A nanobody against a Sphingomonadales PIN domain, step by step

The target was a PIN domain-containing protein from Sphingomonadales, shown here in what may be only one of its domains. The site was mostly helical, combining hydrophobic patches with a loop bearing an aspartate. All structures and effects on binding described here were computed, not measured.

Target sequence: MIDAQFDSDILIDALNGVEAARGEIRRAGRKSISRVSWTEVMSAADPASVKAVEAFLGCFQVEEIGDAVARRAAALRAERKGLTLADAFVLATAQISGRILVTRNIKVFPASMPGIRVPYTL

Starting nanobody: QVQLQESGGGTVQPGGSLKLSCSAAPETDISDLAMGWFRQAPGQEREFVAGILGFLGVTYYADSVKGRFTISRDNAMNAVYLQMNSVKAEDTAVYYCAARKGLIKSRGSRGEYYWGQGTQVTVSS

Numbering runs sequentially along each chain, without an antibody scheme. Initially, the binder's CDR2 residues L53, F55, L56, V58 and Y60 lay against the target's helices, while CDR3 followed the loop around target D46. In CDR1, D32 formed a salt bridge with target R22. Each step mutated the running best and was compared with it.

The first step made F55Y in CDR2 and Y113P in CDR3, which in silico should sharply lower affinity. Binder F55 had rested against target A14, R22, I25, R26 and F56, and Y113 had hydrogen-bonded to the backbone of target A48. Burying a hydroxyl or stiffening the loop could have been costly, but the variant could not be placed reliably enough to tell. The starting design remained the running best.

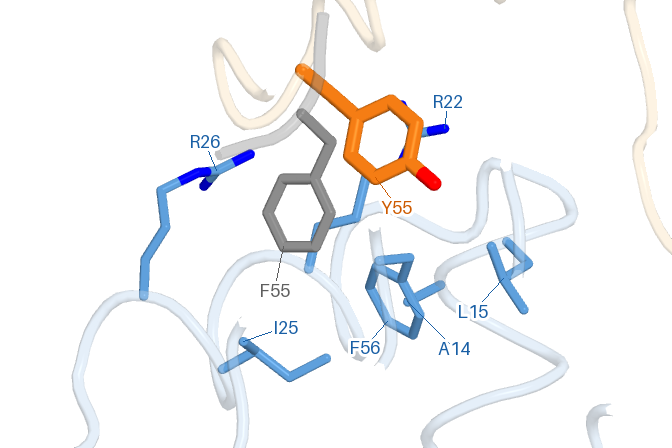
F55Y near target A14, R22, I25, R26 and F56, with the old side chain gray, the new one orange and target residues blue. These views use one predicted model apiece and draw its polar contacts as dashes; only those that persist from model to model count as bonds in the text.

The binder bearing L56P and L103A was predicted to engage the target far less tightly than the running best. Proline in CDR2 lost leucine's contact with target I25. In CDR3, A103 hydrogen-bonded to target S49 but lost the backbone pairing with D46, and nearby K105 lost its bonds to target S43 and A44. Both loops apparently loosened, and neither mutation was kept.

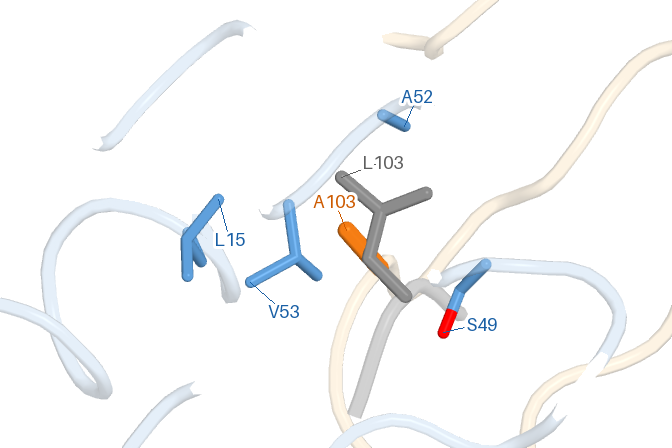
L103A beside target L15, S49, A52 and V53.

Bearing K105R and G111N in CDR3, the binder was expected to bind more strongly. Arginine preserved lysine's hydrogen bonds to the backbone of target S43 and A44. Where glycine had only grazed target D46, asparagine packed against it and formed a hydrogen bond, a plausible benefit since an amide can donate to a carboxylate. Binder I104 also reached target I12. The pair was carried forward.

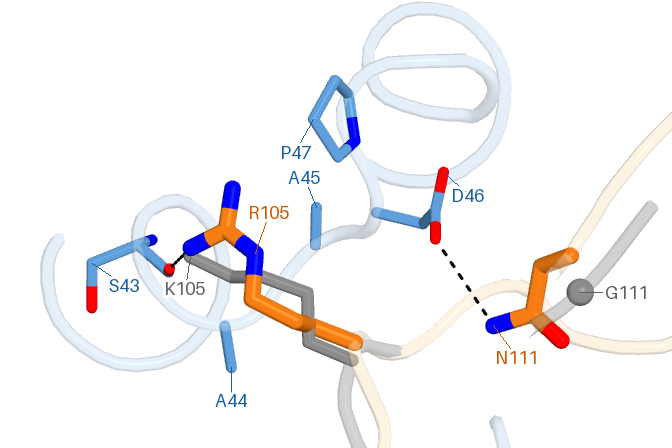
K105R and G111N along target residues S43 to P47.

Swapped into the running best, D32M and L103Y severely impaired predicted binding. Uncharged methionine gave up the salt bridge to target R22 and found no stable partner. Tyrosine kept the backbone bond to target D46 and touched L15, S49 and A52, but binder F55 lost target I25 and R26. The larger ring may have unsettled the fit. Both were discarded.

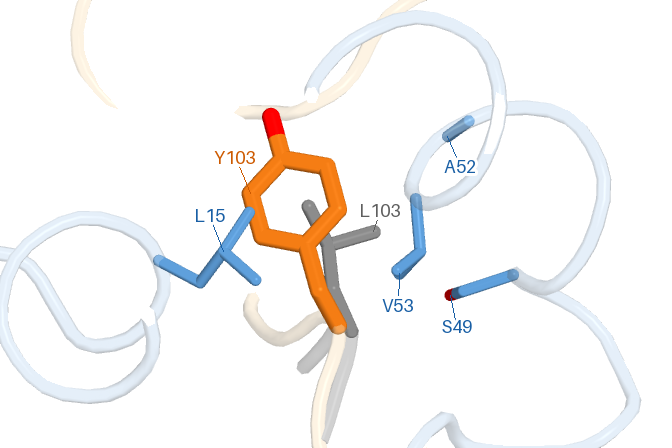
L103Y among target L15, S49, A52 and V53.

Next came L53P and I104V, and modelled engagement with the target faded steeply. P53 still touched target A52 and F56, and V104 still met I12, L15 and A44. However, the binder's framework F48 lost target K51, R105 lost target P47, and D32 approached the similarly charged target E19. Proline may have distorted CDR2, or the shorter valine may have filled its space poorly. Neither was retained.

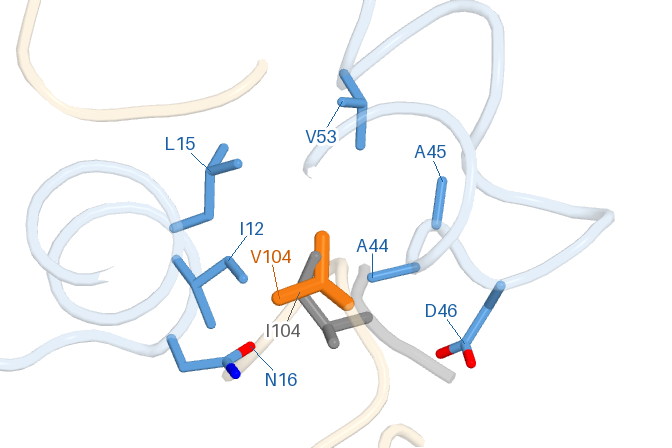
I104V with target I12, L15, N16 and A44 around it.

In silico, L53M with L56N should greatly reduce affinity. Methionine kept target F56 but lost A52, while asparagine scarcely reached F56 and C59, where leucine had packed. Binder F55 also left target A14, I25 and R26. A polar amide was probably a poor match for this oily surface, and the running best stood.

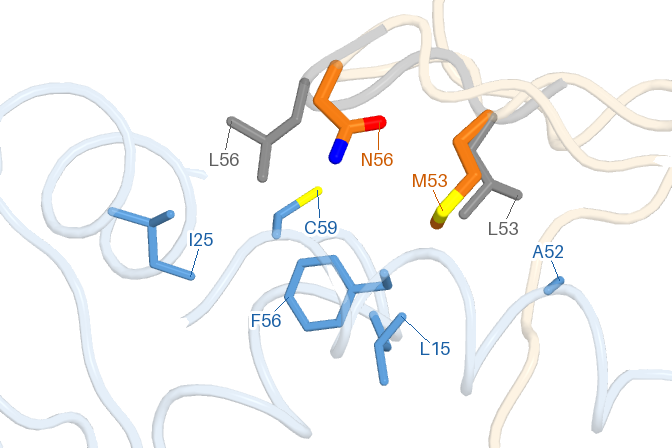
L53M and L56N facing target I25, A52, F56 and C59.

The binder bearing D32K and L103G was computed to hold the target much less tightly. No dependable pose emerged, so the cause remained uncertain. Lysine reversed the charge that had paired with target R22, and glycine removed a hydrophobic side chain while making CDR3 more flexible. Both were dropped.

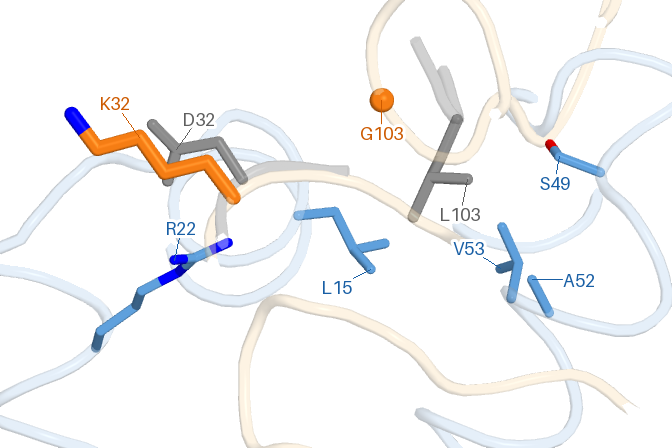
L103G and D32K, laid onto the earlier design's pose, near target L15, R22, S49 and A52.

Bearing F55W and G102S, the binder was predicted to bind more strongly. Tryptophan traded phenylalanine's broad packing for contact with target R22 and a backbone hydrogen bond involving R26. In CDR3, glycine had only brushed target S49, whereas serine hydrogen-bonded to N16, its hydroxyl being a natural partner for an amide. The gain came even though binder D32 lost its salt bridge and sat near target E19. This became the running best.

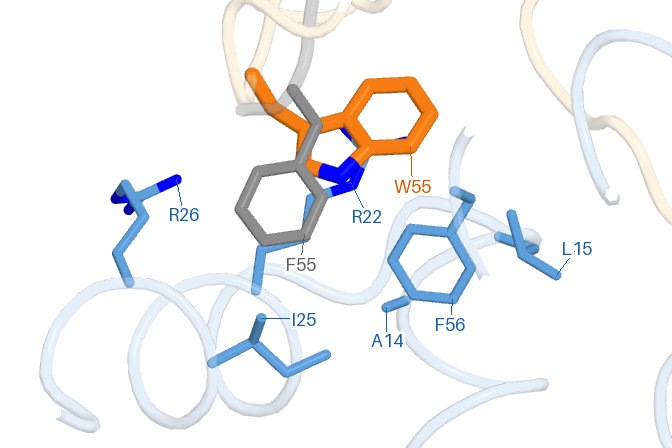
F55W beside target A14, R22, I25, R26 and F56.

Swapped in together, D32L, L53I, R100K and R105K left predicted binding essentially unaltered. L32 kept a backbone bond with target R22 without the repulsion from E19, and I53 still met target F56. K100 preserved the salt bridge to target D46 but lost a bond to S49, and K105 stayed paired with the backbone of target A44. With the main contacts conserved, small gains and losses may have cancelled. None was adopted.

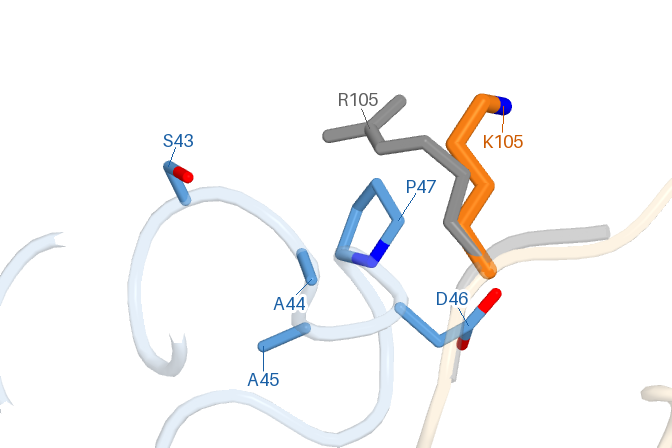
R105K alongside target residues S43 to P47.

With L103S, I104L, R105P and Y113A, the variant's computed engagement weakened drastically. Serine lost leucine's packing on target L15, S49 and A52 and its backbone bond to D46, while L104 no longer touched target N16. Proline, which has no backbone NH to donate, lost the pairing with target A44. Y113 had hardly touched the target, so disruption of binder residues 103 to 105 seemed the likelier cause. All were set aside.

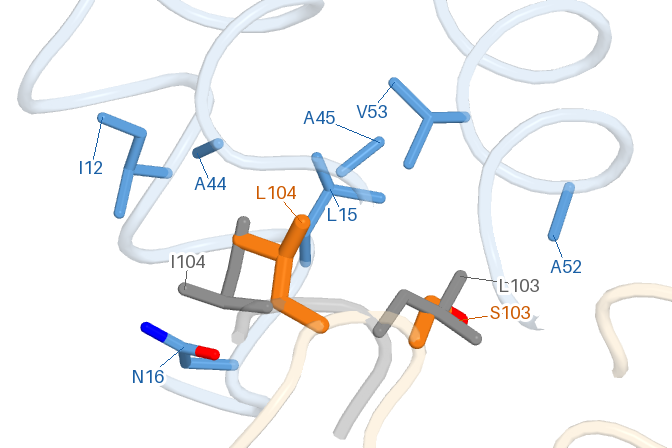
I104L and L103S near target I12, L15, N16, A44 and A52.

In silico, W55D with R105S should leave affinity about where it was. Aspartate exchanged tryptophan's contacts with target R22 and R26 for a backbone bond involving E19. Serine lost target P47 but kept the main-chain pairing with A44. The pose shifted, bringing binder F48 onto target A52 and A55 and binder L53 onto R22, which may have compensated. The running best was unchanged.

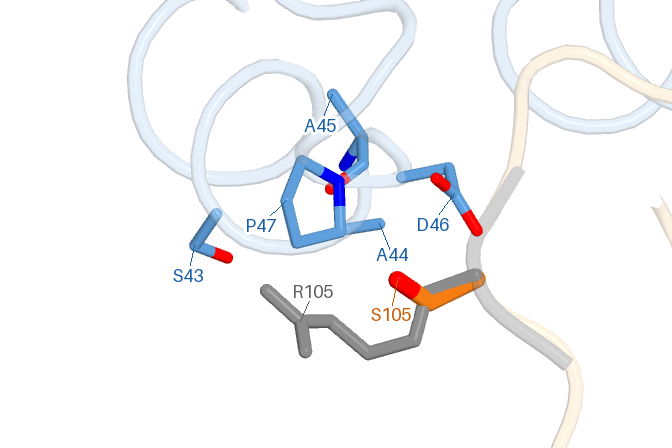
R105S next to target residues S43 to P47.

The binder bearing S102A and N111R was expected to engage the target far less tightly. Alanine touched target N16 but lacked serine's hydrogen bond. Arginine, despite its complementary charge, barely reached target D46, and binder L103 lost its backbone bond there. New backbone bonds to target N16 and S49 apparently did not make up for this, and the pair was rejected.

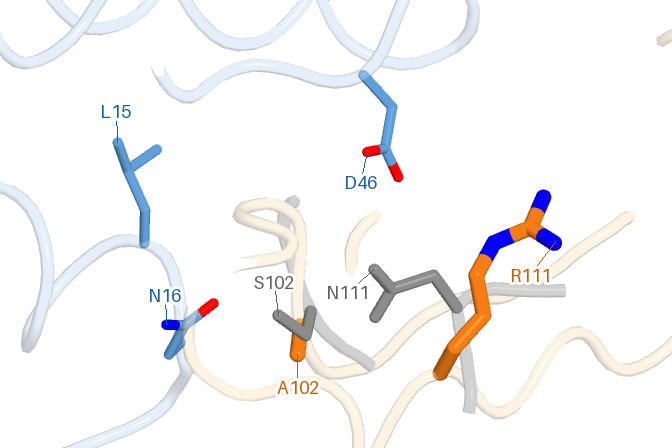
S102A and N111R with target L15, N16 and D46.

Bearing R100K, K101Q, R107S and S109G, all in CDR3, the binder was modelled to bind more strongly. K100 retained arginine's bonds to target D46 and S49, Q101 stayed peripheral, and G109, like serine, made no lasting contact. S107 hydrogen-bonded to target N16 where arginine had lacked a partner, and binder R110 now bonded to that residue's backbone. This network around N16 may explain the gain, though no mutation was isolated. All four were kept.

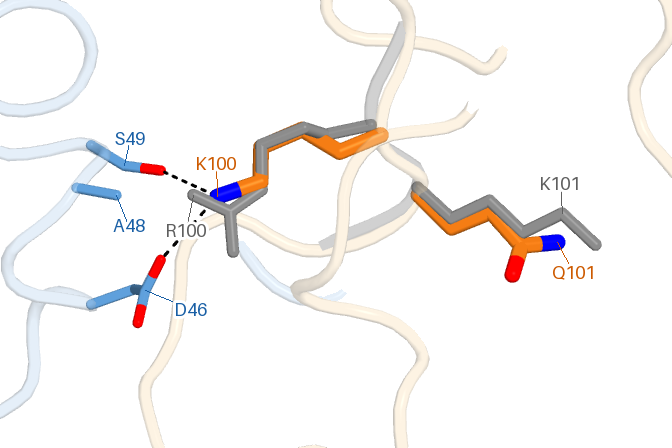
R100K and K101Q with target D46, A48 and S49.

Swapped into the running best, W55F, V58P, R105K and N111G impaired predicted binding. Phenylalanine regained its broad packing, binder D32 recovered its salt bridge, and P58 touched target A55 and C59 as valine had. However, K105 lost arginine's bond to the backbone of target A45, and glycine gave up the bond to D46. Those losses, or strain from proline, may have outweighed the restored contacts. None was carried forward.

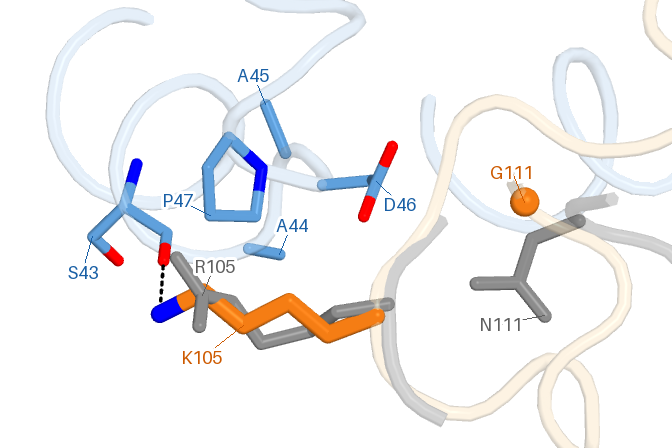
R105K and N111G by target residues S43 to P47.

With L103F and R110K, predicted engagement fell steeply. Phenylalanine reproduced leucine's contacts, so these revealed no problem at that position. Lysine lost arginine's hydrogen bonds to target N16, and binder S107 lost its bond there too. Arginine's branched tip can donate in several directions and may have organized this cluster. Neither mutation was kept.

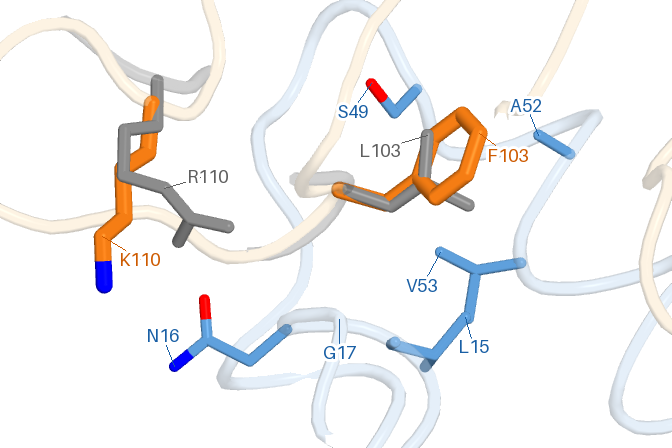
L103F and R110K near target L15, N16, G17, S49 and A52.

The best design overall carried F55W, R100K, K101Q, G102S, K105R, R107S, S109G and G111N. It was predicted to bind far better than the start, with a confidently modelled interface.

Final nanobody: QVQLQESGGGTVQPGGSLKLSCSAAPETDISDLAMGWFRQAPGQEREFVAGILGWLGVTYYADSVKGRFTISRDNAMNAVYLQMNSVKAEDTAVYYCAAKQSLIRSSGGRNEYYWGQGTQVTVSS

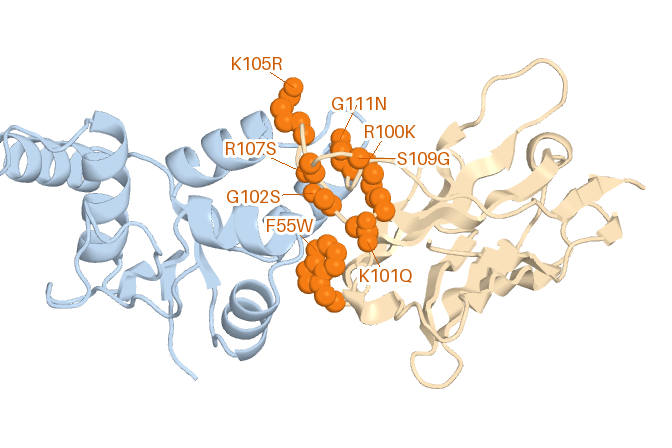
The whole final complex, with the target pale blue, the binder pale orange and side chains differing from the start as orange spheres.

Because mutations always came in groups, the preferences of individual positions remain inferences. The predictions favored a CDR3 that satisfied two polar target residues: N16, through binder S102, S107 and R110, and D46, through N111 and a positive side chain at 100. Between them, binder L103 and I104 supplied aliphatic packing around target L15, while 103 and 105 paired with the target's backbone. In CDR2, the predictions favored hydrophobic side chains at 53, 56 and 58 against target A55, F56 and C59. Binder positions 32, 55 and 105 allowed more variety, and the salt bridge to target R22 appeared dispensable. The changes to avoid were prolines in the contacting loops, a polar side chain at 56, replacement of L103, and loss of the hydrogen bonds to target N16 and D46.